# Minibinder variants against a phosphopantetheinyl transferase

The target is phosphopantetheinyl transferase from the Pseudomonas syringae group.

Target sequence: MRTAVEQWLELPSGAITFISAPGVAPRLLIDGLPVPGFSISHEAGFSLAAINLQGAVGVDLMQVQTVPDWHAVAQDYLGAEVATRLSGLPESIRTMAFAKAWCRREAFLKLHGLALEEWTAVGGLQGVGVEVELGEGMGGVVALSQVLMEYPNQAERRTAP

Starting binder sequence: QLRLDAKILHLAPGFPVPKLEEFHNGDDEDDDDKNGNEKLTALVVFYKSNGADVVDDDAEIFVTIVITVTL

Folding the sequences together gives this model.
């Protein structure tokens, strides 16, 4: 990750400092810049990490697998609309769709520094969620916000009315 | 209600990461740097790890992703 950030931002060696400690969320510091949004998620021996210079970021990574009570879990934690959408999918693609939906919920919670809780009808969180393609065995979502936290409305990209 | 537009660039291992200035300069010069309606750009890395929360500089990177969101 260090090398990727150095290339992206044209930074000299030593400009980046990672701060991590047991029980503390990792932070990334860049010499001469405000502290950027930084988020990391670990799943099944893989990691997804993101940096946003313009505001907060949340990421989540989930292994694609069968979830026994997926419908009940989706209703309780992802909302009735998502649960209905998942019910309409063939089982062969539902496991990936569930992983992506779960990652989206978690990424938006992390974006706002919130713990997981049951879904509420008015619990929409501001931000832009982007699904990333990581292969068939892994779902991933990146949630982004602006530094000023100003949107025309509650921002989901391309949300259907 | 405006729709958000996202551009996603996937980079294979060993390919150079584009400079942020190139993304910034390659965007529409008619941008209006106004009411906070700006482009959001994030660098994302997917890599193999030991499942620790520690960032590893020597980790094997599978893909580097650059995300740009335009309002």

All structures and binding outcomes here are in silico predictions from a model of the interface, not measurements.

## Round 1: Gly36Ser, Leu43Tyr, Phe46Gln

Together, Gly36Ser, Leu43Tyr and Phe46Gln are predicted to impair binding severely, so the starting design remains the baseline. In that design, binder Leu43 sits among target Ala4, Val5, Trp8 and Ile51, and binder Phe46 covers a hydrophobic patch that includes target Leu48, Leu61 and Leu134. Binder Gly36 has no stable contact. The variant cannot be placed reliably; crowding by the larger tyrosine is one possible cause.

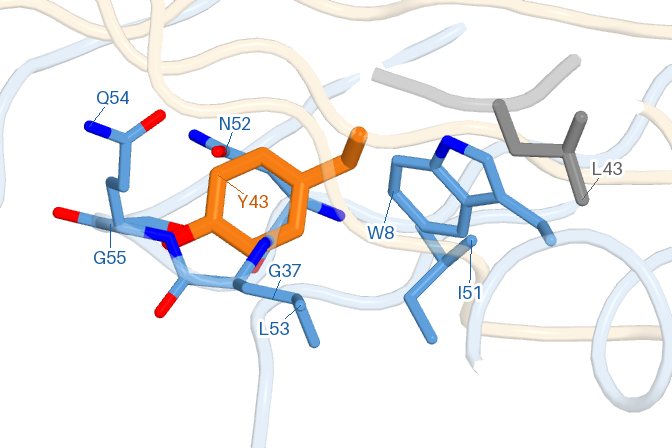
Leu43Tyr overlaid on the earlier pose, with the old side chain in gray, the new one in orange and target residues, including Trp8 and Ile51, in blue. Throughout, dashed lines are the polar contacts of just the one model drawn; the text goes by what most predictions agree on, which may be fewer bonds.

## Round 2: Asp57Glu

The predicted effect of Asp57Glu is neutral, and the baseline stays. Either acid in this binder loop forms a salt bridge with target Arg2, so the pairing appears to tolerate an extra methylene.

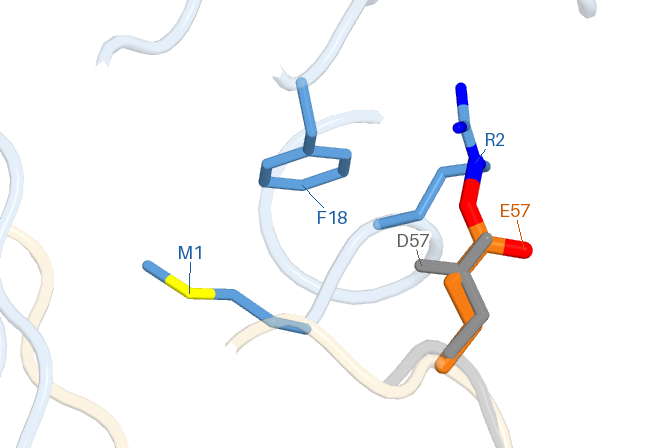
Asp57Glu with target Met1, Arg2 and Phe18.

## Round 3: Val45Gln, Ser49Gln, Asp57His

The variant with Val45Gln, Ser49Gln and Asp57His underperforms the baseline in silico by a wide margin and is dropped. Binder Val45, in strand 3, normally touches target Met1 and pairs with the backbone of target Ala49. In the following loop, Ser49 hydrogen-bonds to target Gly45 and Ser47, and Asp57 pairs with target Arg2. With no reliable structure for the variant, the loss cannot be traced to one swap.

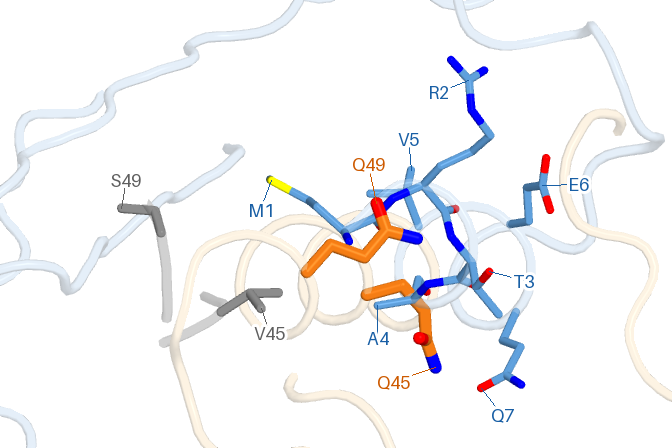
Val45Gln and Ser49Gln overlaid on the earlier pose, with target Met1 through Gln7.

## Round 4: Glu22Ala

Glu22Ala is predicted to improve binding greatly, and this variant becomes the baseline. Binder Glu22, in strand 2, has no stable target contact, while alanine grazes target Gly129 and Val130. The binder also shifts: its Leu4 moves from target Val128 to Val130, and its Phe15 and Pro16 reach target Gly135.

Alanine adds little surface of its own. More plausibly, removing a long, charged side chain lets strand 2 settle against a nonpolar stretch of target strand.

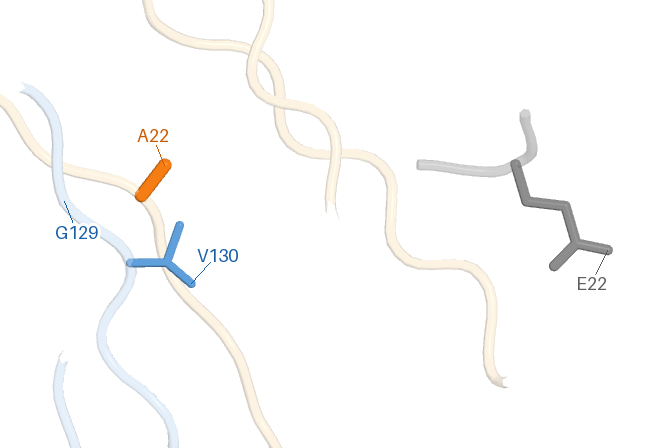
Glu22Ala beside target Gly129 and Val130, with the old binder overlaid on the new pose.

## Round 5: Leu9Tyr

Leu9Tyr matches the baseline in silico and is not kept. Leucine in binder strand 1 rests against target Trp8, which tyrosine only brushes. Gains elsewhere, including binder Val54 against target Ser20 and Pro26, may offset the looser fit.

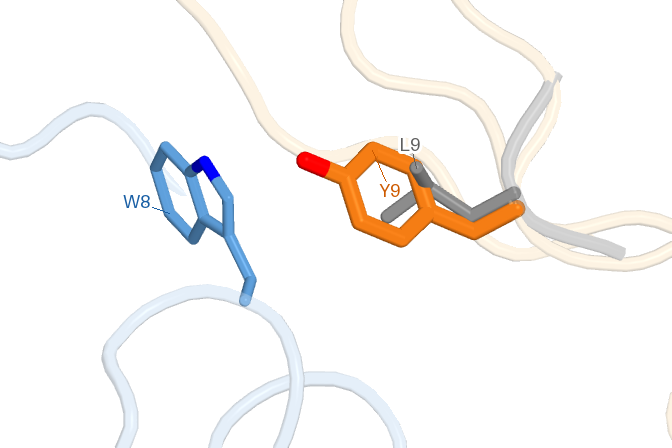
Leu9Tyr with target Trp8.

## Round 6: Glu21Arg, Val66His, Leu71Gly

With Glu21Arg, Val66His and Leu71Gly, the binder outperforms the baseline in silico, and all three swaps carry forward. Binder residue 21 pairs its backbone with target Glu131, which previously held two acids close together. Arginine turns that repulsion into a salt bridge, although it lies near the like charge of target Arg104.

Binder His66 keeps valine's contact with target Trp8, while Gly71 gives up leucine's contact with target Val128. The charge reversal is the most plausible source of the gain, but it is not tested alone.

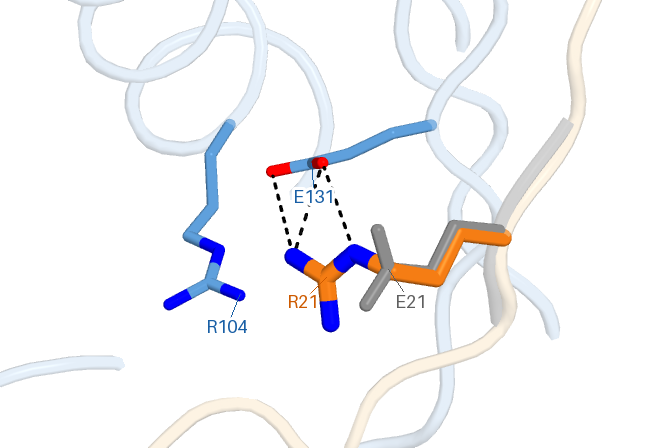
Glu21Arg with target Arg104 and Glu131.

## Round 7: Phe62Leu, Val63Leu, Gly71Leu

Phe62Leu, Val63Leu and Gly71Leu leave predicted binding about the same, so the baseline holds. In binder strand 4, Leu62 meets target Phe46 as the ring did, and Leu63 just reaches target Leu134. The terminal Leu71 regains target Val128 with no net benefit, suggesting that this contact matters little.

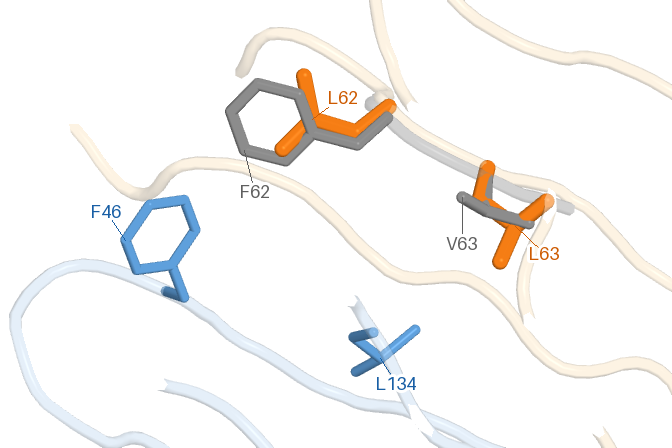
Phe62Leu and Val63Leu with target Phe46 and Leu134.

## Round 8: Val45Leu

The predicted effect of Val45Leu is strongly negative, and valine stays. Leucine preserves the backbone hydrogen bond to target Ala49 and the contact with target Met1, but its side chain leans on target Ala49 instead of Ala4.

That modest change hardly explains so large a loss. One inference is that this site needs valine's compact, beta-branched shape, which also favors a strand. This would fit the glutamine variant in round 3.

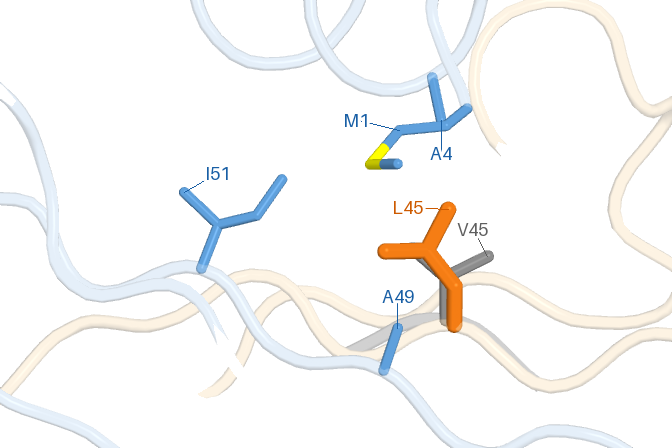
Val45Leu with target Met1, Ala4, Ala49 and Ile51.

## Round 9: Arg21Asn, Phe62Ile, Ile67Ala

Combining Arg21Asn, Phe62Ile and Ile67Ala is predicted to impair binding, and none is kept. Binder Asn21 retains backbone pairing with target Glu131 but loses the salt bridge. In strand 4, residue 62 moves from target Phe46 to Ala4, and residue 67 leaves target Val130 and only skims Val128. Lost charge pairing and lost hydrophobic cover could both contribute.

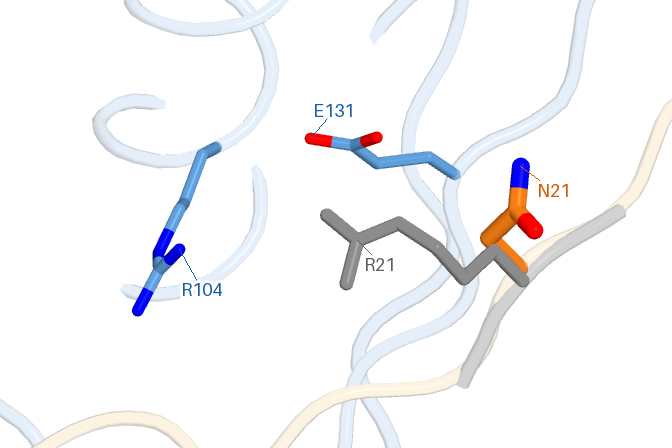
Arg21Asn with target Arg104 and Glu131.

## Round 10: Ala52Leu

Ala52Leu underperforms in silico, so the baseline keeps alanine. Both side chains in this binder loop make only glancing contact with target His42. Elsewhere, binder Phe15 loses target Gly135, but the contacts offer no clear explanation.

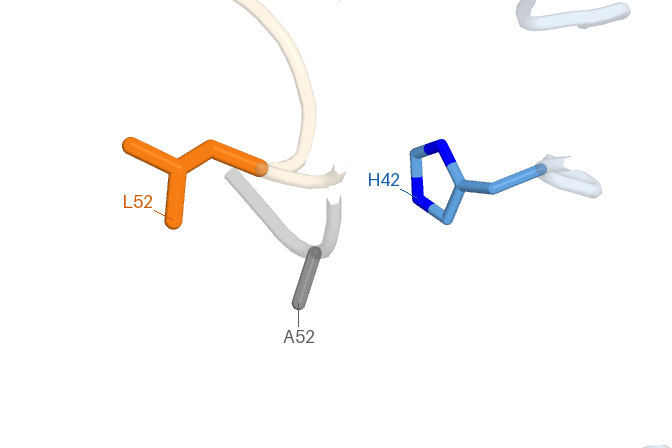
Ala52Leu with target His42.

## Round 11: Pro16Tyr, Asn25Ile, Tyr47Leu

For Pro16Tyr, Asn25Ile and Tyr47Leu, the predicted effect is neutral and the baseline is unchanged. Binder Tyr16 extends proline's contact with target Gly135 to Glu133 and Leu134. Binder Ile25 still lies against target Arg104 and Phe108 but cannot make asparagine's hydrogen bond to the backbone of target Leu125. Binder Leu47 loses target Met1. Positions 25 and 47 keep their backbone pairing with target Gly127 and Ser47, which may explain the tolerance.

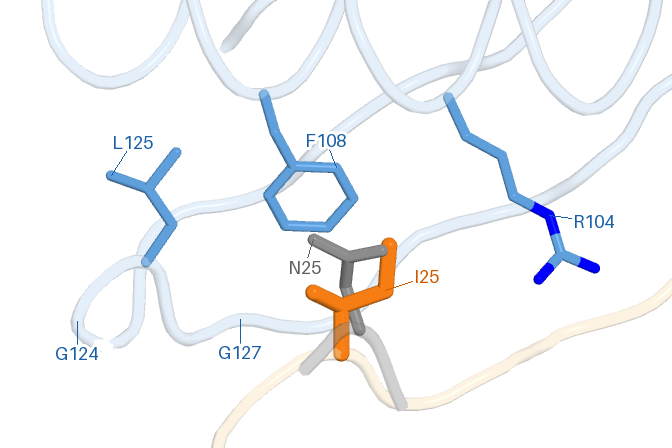
Asn25Ile with target Arg104, Phe108, Leu125 and Gly127.

## Round 12: Phe46Thr

Phe46Thr performs on a par with the baseline in silico and is not adopted. The binder's ring contacts target Phe46, Leu48, Leu61, Leu134 and Met138, whereas threonine only skims that patch. Binder Phe15 and Ser49 now meet target Phe46 and may compensate. Despite its broad contacts, the ring appears dispensable in this baseline.

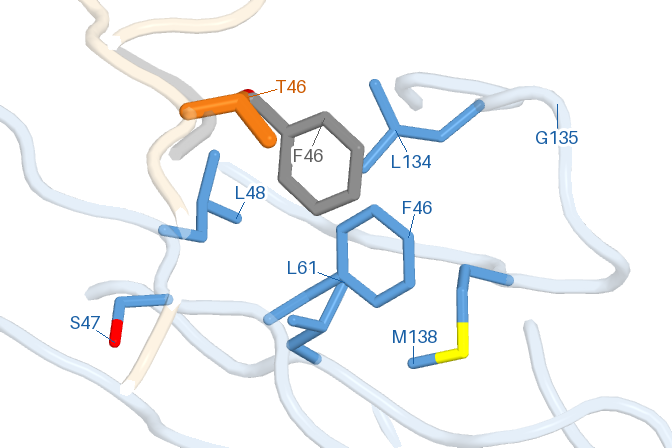
Binder Phe46Thr with target Phe46, Leu48, Leu61, Leu134 and Met138.

## Round 13: Asp27Ala

Asp27Ala has no appreciable predicted effect, and aspartate stays. This binder loop residue lightly touches target Gln126, while alanine has no stable partner. The acid seems to contribute little at the edge of the interface.

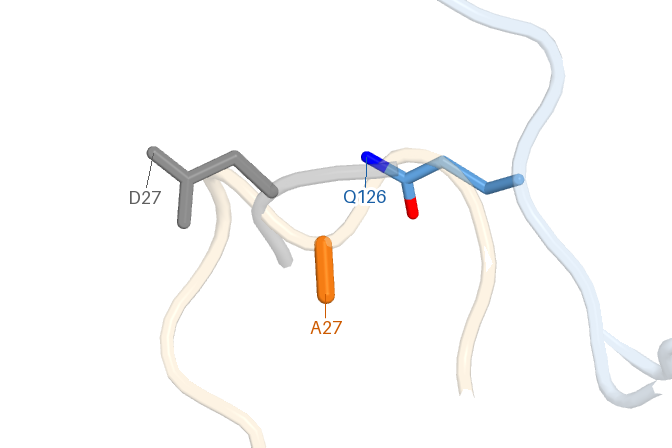
Asp27Ala with target Gln126.

## Round 14: Lys39His

The predicted effect of Lys39His is negative, and the swap is dropped. Either residue in this binder loop only grazes target Gln54, so the local contacts do not explain the loss. The cause may be indirect: among other rearrangements, binder Phe62 leaves target Phe46 and binder His66 leaves target Trp8.

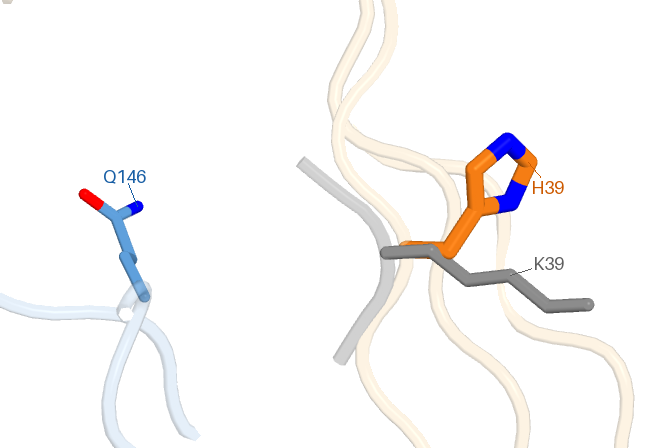
Lys39His with target Gln146.

## Round 15: Phe23Met, Leu43Gly, Val44Tyr

The combination of Phe23Met, Leu43Gly and Val44Tyr greatly underperforms in silico, leaving the baseline in place. In binder strand 2, methionine keeps backbone pairing with target Gly129 but loses the ring's contacts with target Phe108, Val130 and Val141. In strand 3, Gly43 has no side chain to cover target Val5 and Trp8. Binder Tyr44 trades valine's contact with target Val142 for Leu48, Ala50 and Val132.

No swap is isolated, but backbone pairing survives at positions 23 and 43, suggesting that it needs well-fitted side chains alongside it.

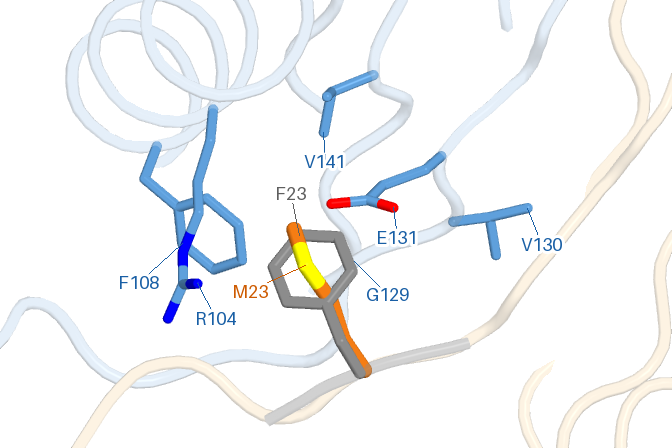
Phe23Met with target Arg104, Phe108, Gly129, Val130, Glu131 and Val141.

## Round 16: Tyr47Phe, Ala52Asp, Phe62Leu

Predicted binding is essentially unchanged by Tyr47Phe, Ala52Asp and Phe62Leu, which are not carried forward. Binder Phe47 keeps target Met1 and Ser47 and adds Ile40, so the tyrosine hydroxyl looks unnecessary. Binder Asp52 loses a faint contact with target His42, while binder Leu62 stays against target Phe46.

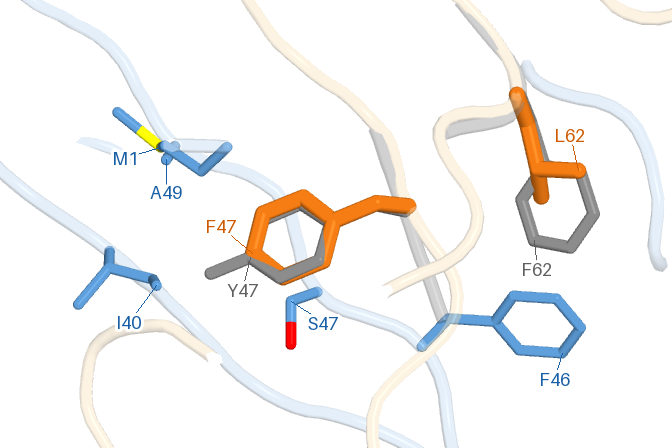
Tyr47Phe and Phe62Leu with target Met1, Ile40, Phe46 and Ser47.

## Round 17: Phe15Leu, Gly51Val, Phe62Ser

A binder carrying Phe15Leu, Gly51Val and Phe62Ser is level with the baseline in silico and does not replace it. Its residue 15 moves from target Gly135 to Glu136, and Val51 loses glycine's slight contact with target His42. Small, polar Ser62 no longer reaches target Phe46, although binder Lys48 now does. A hydrophobic residue at position 62 thus seems optional.

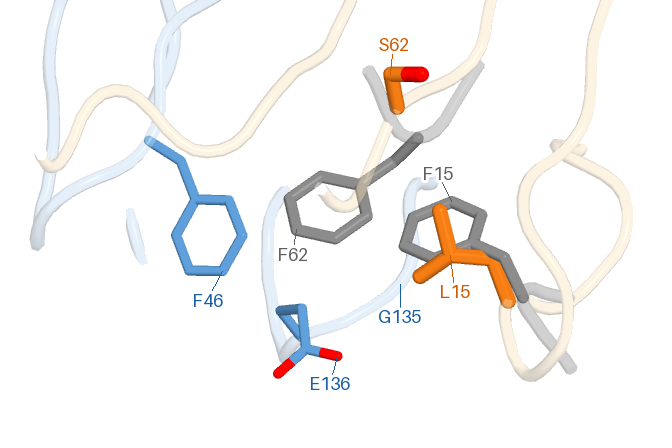
Phe15Leu and Phe62Ser with target Phe46, Gly135 and Glu136.

## Round 18: Leu20Phe, Ala52Asp, Phe62Leu

Leu20Phe, Ala52Asp and Phe62Leu are jointly predicted to impair binding, and the baseline stands. Binder Phe20 lies on target Val130 and Val132, as leucine does. Binder Asp52 brushes target His42, and binder residue 62 moves from target Phe46 to Ala4.

The latter two swaps are tolerated in round 16, albeit alongside Tyr47Phe, so suspicion falls on position 20. A rigid ring may fit the two valines less well than leucine.

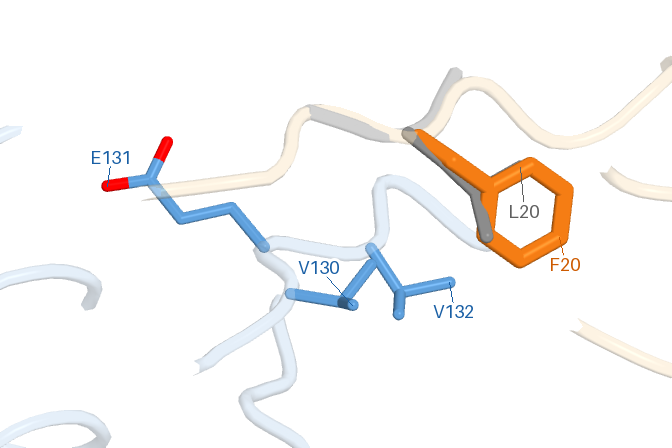
Leu20Phe with target Val130, Glu131 and Val132.

## Round 19: Phe15Tyr, Arg21Met, Leu40Ala

The net predicted effect of Phe15Tyr, Arg21Met and Leu40Ala is neutral, and they are not kept. Binder Tyr15 stays on target Gly135. Binder Met21 keeps backbone pairing with target Glu131, shedding both the salt bridge and the repulsion from target Arg104. Binder Ala40 retains target Leu144 and Gln146 but loses Val128 and Ser145.

New backbone hydrogen bonds from binder Asn37 and Lys39 to target Met149 and Val147 may compensate. In this setting, the salt bridge is not essential.

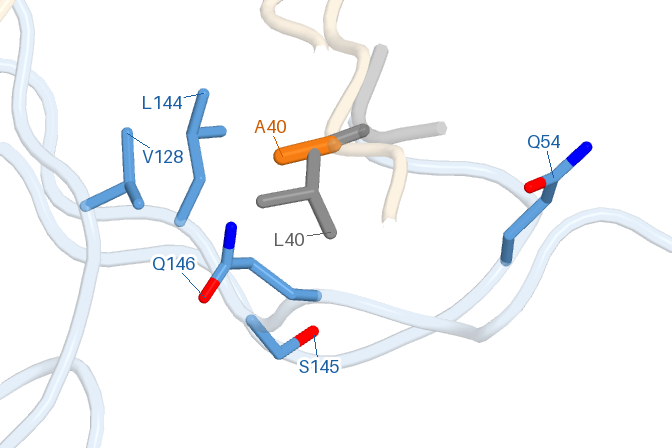
Leu40Ala with target Val128, Leu144, Ser145 and Gln146.

## Final design

The best design is the round 6 baseline, carrying Glu21Arg, Glu22Ala, Val66His and Leu71Gly. It far outperforms the start in silico, and its interface is modelled with confidence.

Final binder sequence: QLRLDAKILHLAPGFPVPKLRAFHNGDDEDDDDKNGNEKLTALVVFYKSNGADVVDDDAEIFVTIHITVTG

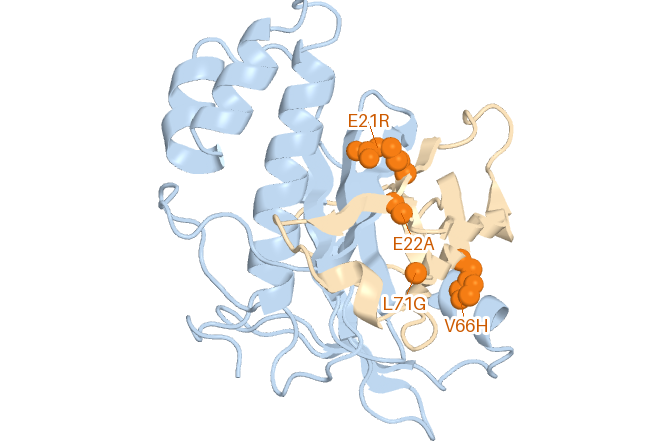
The final complex, with the target in pale blue, the binder in pale orange and side chains that differ from the start as orange spheres.

## What the target wants from a binder

The predictions favor two binder strands that pair with the target's backbone. Strand 2 runs along target Gly127 to Glu133. It favors small, uncharged alanine over glutamate at position 22, the only gain traced to a single swap. Grouped swaps suggest leucine at 20, against target Val130 and Val132, and phenylalanine at 23, reaching target Phe108 and Val141. At 21, avoiding an acid beside target Glu131 may matter more than making a salt bridge.

Strand 3 pairs with target Ser47, Ala49 and Ile51 and presents hydrophobic side chains to the target's N-terminal helix. The predictions favor valine at binder position 45, where even leucine is very costly. They probably also favor leucine at 43, against target Val5 and Trp8, since tyrosine and glycine there both accompany large losses. Binder positions 15, 27, 46, 47 and 62 are more permissive.

The predictions argue against acids at binder positions 21 and 22, longer side chains at 45, and probably added bulk at 20 or large size changes at 43. They also disfavor histidine at 39 and leucine at 52, although these loop positions scarcely touch the target.